The nanobody covered a patch on a bacterial OsmC family peroxiredoxin, where a loop and the start of a helix lay beside a strand near the C-terminus. All structures and binding outcomes described here came from computation, not measurement.

Target: MDASPPFGKGTALSPKQLCLASIGGCTAMDVVSWLKKHKAEASSIRVELDAPVKDGYPATFTSVTLDFYVEGAVPAALVEEAVLLSQTKYCGVSAMIADSCPIHYRVHLNGAPIMQGQAKF

Starting nanobody: EVQLVESGGGLVQPGGSLRLSCVGSGRTSSIHSTGWYRQAPGQEPEFLARILSDGYTFYADSVKGRFTISRDLAKSTVYLQMDYLKPEDTAVYYCNALFRYSAEMAWGQGTQVTVSS

Backbone model:
Amino acid sequence: MDASPPFGKGTALSPKQLCLASIGGCTAMDVVSWLKKHKAEASSIRVELDAPVKDGYPATFTSVTLDFYVEGAVPAALVEEAVLLSQTKYCGVSAMIADSCPIHYRVHLNGAPIMQGQAKF
Amino acid sequence: EVQLVESGGGLVQPGGSLRLSCVGSGRTSSIHSTGWYRQAPGQEPEFLARILSDGYTFYADSVKGRFTISRDLAKSTVYLQMDYLKPEDTAVYYCNALFRYSAEMAWGQGTQVTVSS
Repeated sequence: MDASPPFGKGTALSPKQLCLASIGGCTAMDVVSWLKKHKAEASSIRVELDAPVKDGYPATFTSVTLDFYVEGAVPAALVEEAVLLSQTKYCGVSAMIADSCPIHYRVHLNGAPIMQGQAKF
Repeated sequence: EVQLVESGGGLVQPGGSLRLSCVGSGRTSSIHSTGWYRQAPGQEPEFLARILSDGYTFYADSVKGRFTISRDLAKSTVYLQMDYLKPEDTAVYYCNALFRYSAEMAWGQGTQVTVSS
């Protein structure tokens, strides 16, 4: 079935959905912190995550894709720096998962794609 | 401090091709990326393609395979090659620049593309 809601019907996240949410939360906080440190506050920061699982057991993630959506009056270079530092240095949750499967990221500033890459710790 | 001027629009039949140009002037070395957008009457602007300063390109799914963004650094010009044009490609096409260290954007004035038999 490909018509599932984002988080079920509001009852609970699955363990794998909680794992993905923790990646998103960790890396989003890194970006917020970096922008604030440089006196640039986005009007919103959202991280969308997708992670297919392998057939069979254990049903592990085969990859993780992070889509960063940053809105607001912030320079492109600062957003790039924030995401790069999170996905190479600061995000402990990403670092743990990256040992298990690749993490790819894409970055959008005010609707414009500005960057992509792969986490490397 | 950066000005952008689009050209190359016009009337073309379905299945035809056009190449749009976006010529930049001013402090173009501060540009992070240049992109193309279009807006049909009564619609929101639609992202089409973007080229980064290192040459990496992004495309919207709606135009991937039909549109190609490219550049000539010596001429400070970014191109949008549009092939297999359809009536739904009719719009005003704008180029846009993002800057590395400024939150501002630069926009061109737009060039009309009309695809009609």

Numbering runs sequentially along each chain, without an antibody scheme. The target's loop comprised A73 to P75, its helix presented A76, A77 and E80, and its strand ran from A112 to Q116. Mutations were always in the nanobody, and each design was compared with the template, the best sequence so far.

## Design 1

A103L enlarged a CDR3 alanine that rested against target A73 and V74. Computed binding fell sharply, and the nanobody could not be placed reliably. There was probably little room for leucine beside this loop.

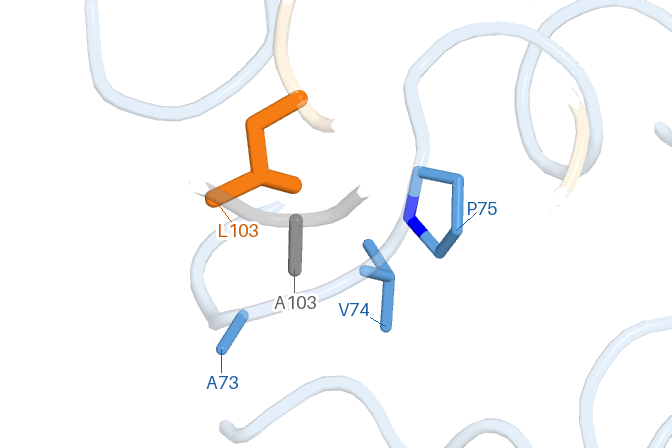
A103L beside target A73, V74 and P75, with the old side chain gray, the new one orange and the target's residues blue. The close-ups each come from a single predicted structure, whose polar contacts are dashed; the text follows the consensus of the predictions, so the two can differ.

## Design 2

Y56F removed the hydroxyl from a CDR2 tyrosine hydrogen-bonded to target Q116, A103G took away the methyl against target A73 and V74, and M105P replaced a methionine grazing target N110. The design ranked far lower, with no dependable pose. Lost contacts or altered CDR3 flexibility could each have been responsible.

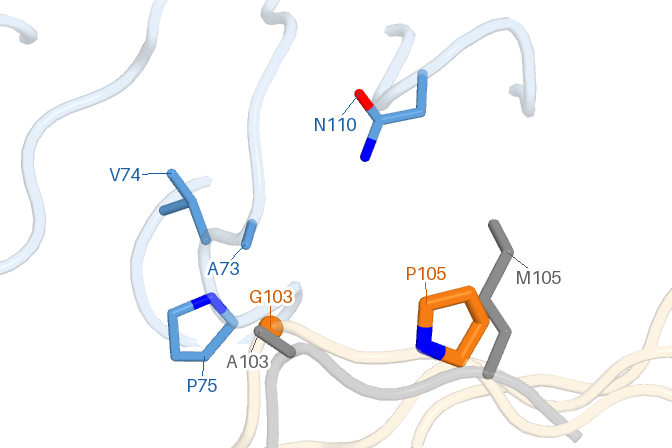
A103G and M105P near target A73, V74, P75 and N110.

## Design 3

H32Y replaced a CDR1 histidine that touched target A76 and I114 and hydrogen-bonded to E80. With it came R100K, where the nanobody's backbone bonded to that of target A77, and A103L again. Predicted affinity decreased steeply, leaving the placement uncertain. A103L had done that alone, so little could be learned about the other two.

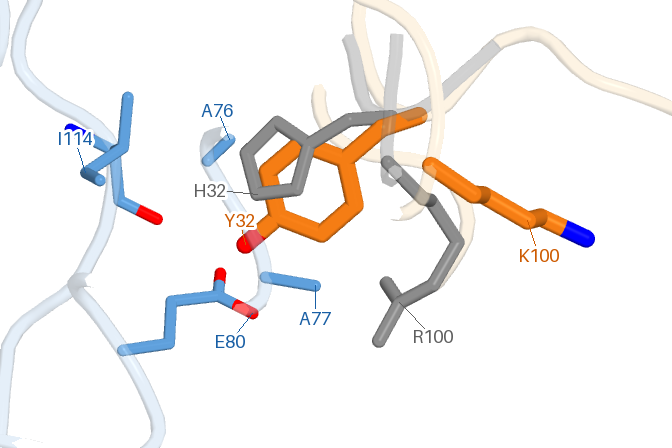
H32Y and R100K laid onto the earlier pose, with target A76, A77, E80 and I114.

## Design 4

L52T shortened a CDR2 leucine lying on target I114, F99M replaced a ring skimming target A76, and A103P put proline against target A73 and V74. Computed binding went up, and this became the template.

P103 kept the loop contacts and M99 still skimmed A76, while T52 only brushed I114. The nanobody's Y56 let go of target Q116, which now lay against nanobody F58. Proline may have steadied CDR3 while adding little bulk, though its contribution was not isolated.

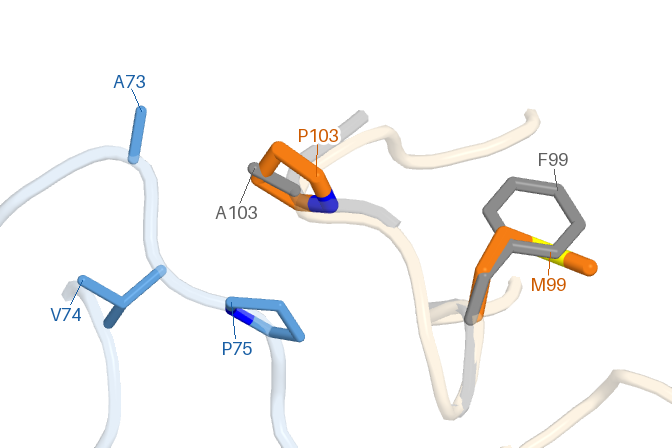
A103P and F99M, with target A73, V74 and P75.

## Design 5

F58L removed a CDR2 ring stretched along target P113 to Q116. It was joined by L98Y, at a residue lightly touching target A112 and I114, and S102A, at one grazing target P75. Together they were predicted to impair binding severely, and no convincing complex emerged. The ring, having the broadest contact, was the likeliest cause.

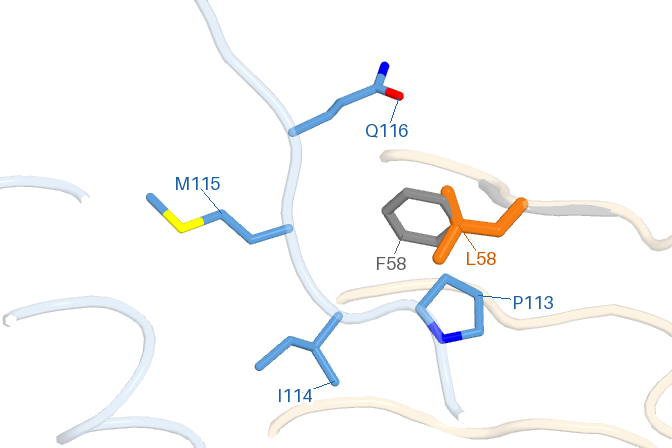
F58L laid onto the earlier pose, against target P113 to Q116.

## Design 6

F58L was next made alone, exchanging the ring on the target's strand for a branched aliphatic group. It was predicted to be very harmful, again with no reliable placement. This mutation was therefore enough to account for the previous result. Leucine, although hydrophobic, presumably could not cover the strand as a flat ring did.

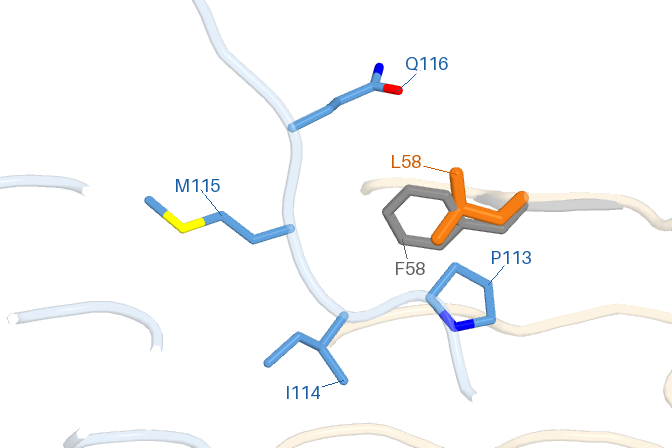
F58L on the earlier pose, with target P113, I114, M115 and Q116.

## Design 7

S30D and D54N altered CDR1 and CDR2 residues without lasting target contact, while Y101D removed a CDR3 ring resting on target A77. Predicted affinity was essentially unchanged, and the template stayed. D101 only brushed target P75 and A77, but nanobody R100 now leaned on A77, perhaps making up for the ring.

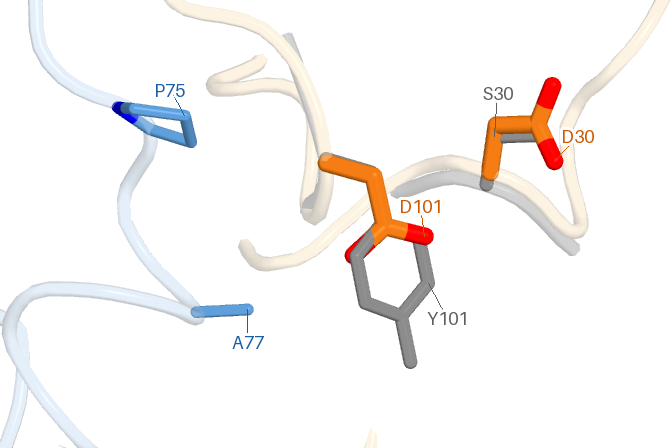
Y101D and S30D, with target P75 and A77.

## Design 8

Y101D again removed the ring on target A77, this time with Y56V and M105A, at positions that no longer held any steady contact. The design ranked higher and became the template. D101 grazed target P75 and A77, and neither V56 nor A105 engaged the target. The contacts did not explain the gain, but the tyrosine at 101 appeared dispensable.

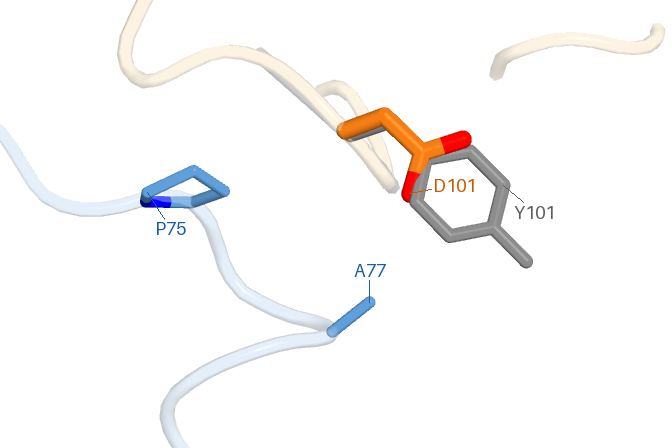
Y101D beside target P75 and A77.

## Design 9

S102E put a longer, charged side chain in place of the CDR3 serine grazing target P75. Computed binding went down. The glutamate made the same faint contact, so the cause was unclear; a second negative charge beside the nanobody's D101 may have been unfavorable.

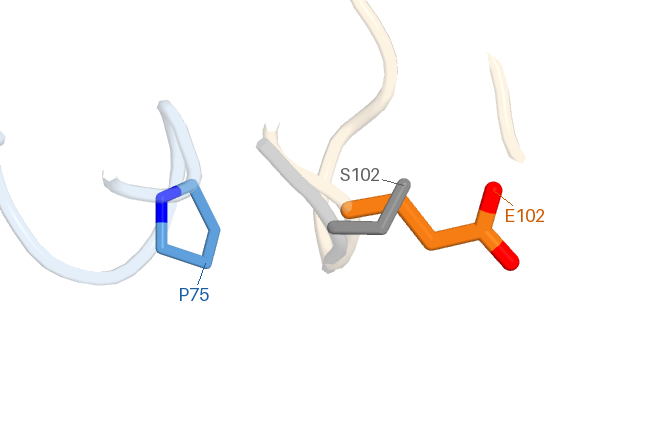
S102E next to target P75.

## Design 10

H32I replaced the histidine bonded to target E80, R100W the arginine lying on target A77, and P103V the proline against target A73 and V74. The combination ranked much lower and yielded no trustworthy pose. Isoleucine could not have supplied the side-chain hydrogen bond to E80, but with three contact sites changed, the cause remained open.

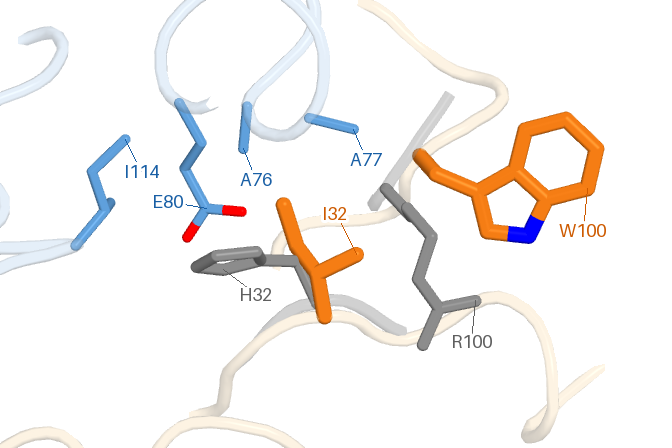
H32I and R100W laid onto the earlier pose, with target A76, A77, E80 and I114.

## Design 11

F58L, on the target's strand, was combined with S102R and P103E, which introduced charges at residues touching the target's loop. Predicted affinity decreased greatly, and the nanobody was modelled in a different position. L58 now met target E80, E81 and L84, R102 made a backbone hydrogen bond to target K89, and E103 brushed target K37 and Y90. The shift probably reflected a lost grip on the original site, which F58L alone had already suggested.

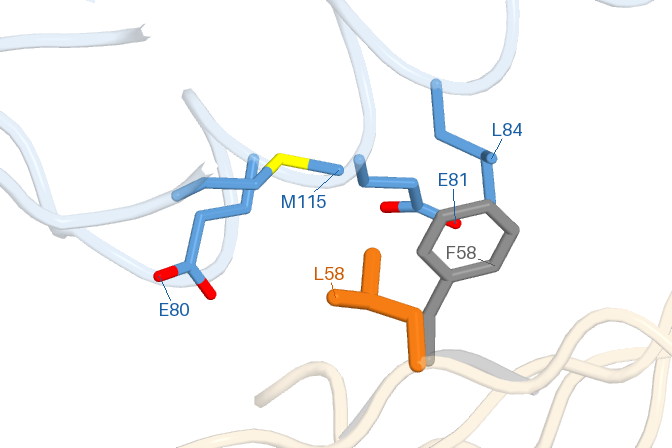
F58L with the old binder laid onto the new pose, showing target E80, E81, L84 and M115.

## Design 12

P103W put the largest side chain where proline touched target A73 and V74. Computed binding dropped steeply, and the pose could not be established. As with leucine, the likely trouble was too much bulk against the loop.

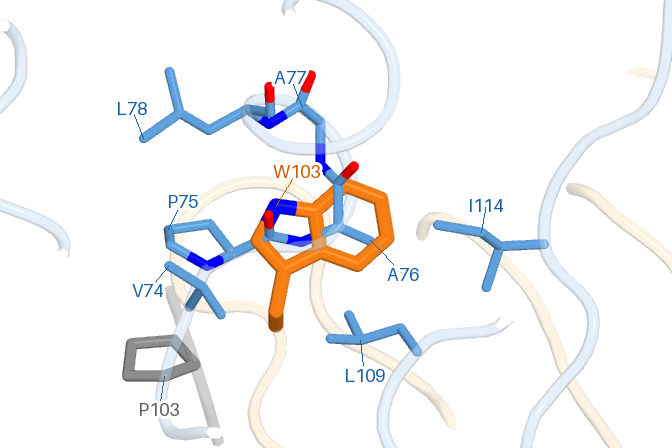
P103W laid onto the earlier pose, among target V74 to L78, L109 and I114.

## Design 13

R50T shortened a CDR2 arginine that reached target A112, while D101S and S102I changed residues lightly touching target P75 and, for D101, A77. The set was predicted to impair binding badly, with no credible placement. Threonine may have been too short to reach the strand, although the CDR3 mutations could also have contributed.

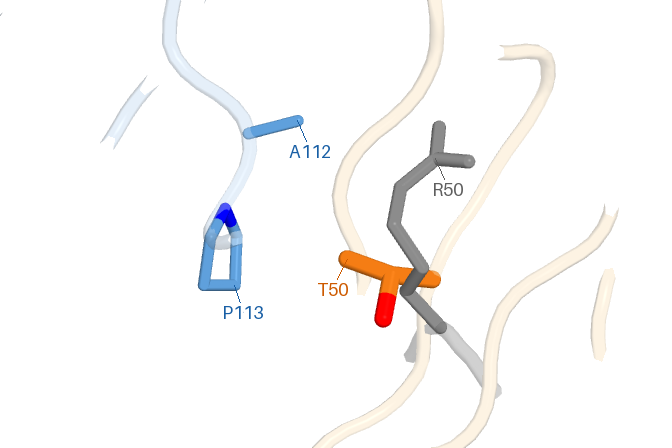
R50T near target A112 and P113.

## Design 14

F58L was made alone on the current template, where the ring still lay along target P113 to Q116. It ranked far lower, and the complex was again poorly defined. The intervening mutations had apparently not eased the dependence on this ring.

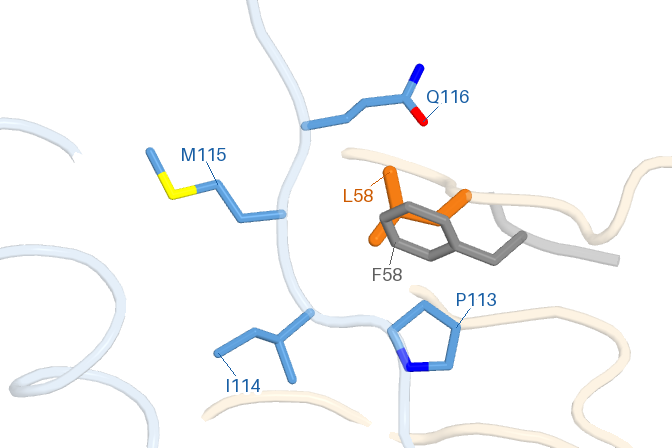
F58L against target P113, I114, M115 and Q116.

## Design 15

F58M offered the target's strand a flexible chain instead of the ring, alongside R100F at the contact with target A77 and D101M at the edge of target P75 and A77. Computed binding fell a long way, and no pose stood out. This fitted a need for a ring at 58, though methionine was never tested alone.

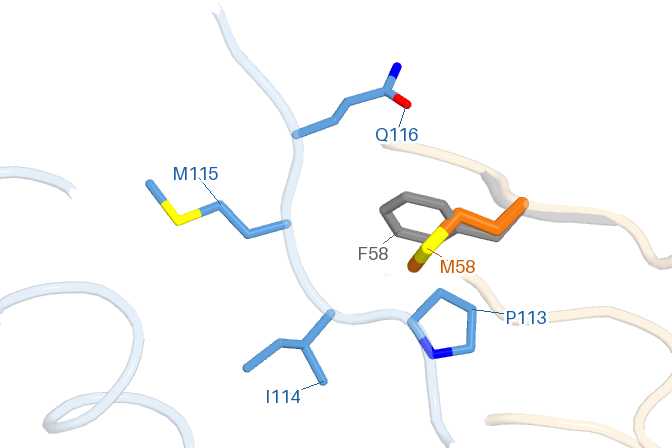
F58M laid onto the earlier pose, along target P113 to Q116.

## Design 16

D54N neutralized a CDR2 aspartate that had no steady contact with the target. It was predicted to be helpful and was kept. N54 made no lasting contact either, so any benefit was presumably indirect, through charge or loop shape. It may also have depended on context, since design 7 had included it with no net gain.

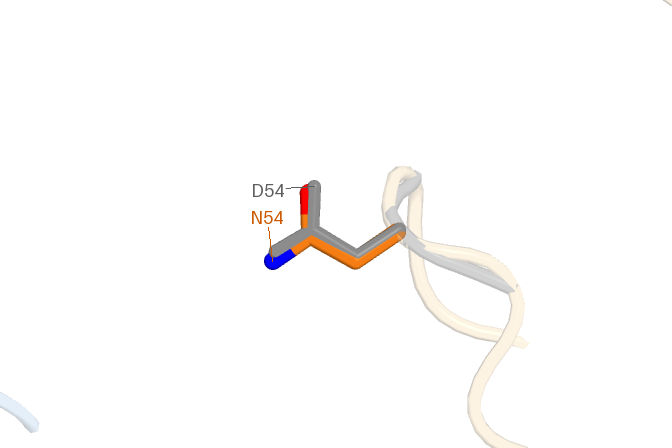
D54N, with no target residue close enough to be drawn.

## What the target wanted

Design 16 was the best overall, ranking far above the start with a confidently modelled interface. It carried L52T, D54N, Y56V, F99M, Y101D, A103P and M105A.

Final nanobody: EVQLVESGGGLVQPGGSLRLSCVGSGRTSSIHSTGWYRQAPGQEPEFLARITSNGVTFYADSVKGRFTISRDLAKSTVYLQMDYLKPEDTAVYYCNALMRDSPEAAWGQGTQVTVSS

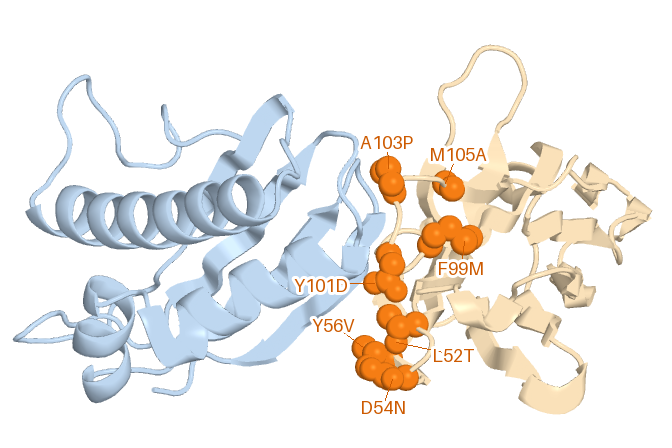
The final complex, with the target pale blue, the nanobody pale orange and the side chains that differ from the start as orange spheres.

The predictions most clearly favored keeping the nanobody's F58 ring along target P113 to Q116, and a compact residue, alanine or proline, at 103 against target A73 and V74. They argued against leucine at 58 and against leucine or tryptophan at 103.

The rest of the modelled interface rested on nanobody H32, which touched target A76 and I114 and hydrogen-bonded to E80; R100, which met target A77 with a backbone hydrogen bond and packing; and R50 and framework F47, on target A112 and P113. A hydrogen-bonding ring at 32, long side chains at 50 and 100 and an aromatic at 47 looked worth keeping, though the first three were changed only in combinations and F47 never was.

At the margins, the predictions favored serine over glutamate at 102 and, in the final background, asparagine over aspartate at 54, while tolerating smaller residues at 52, 56, 101 and 105.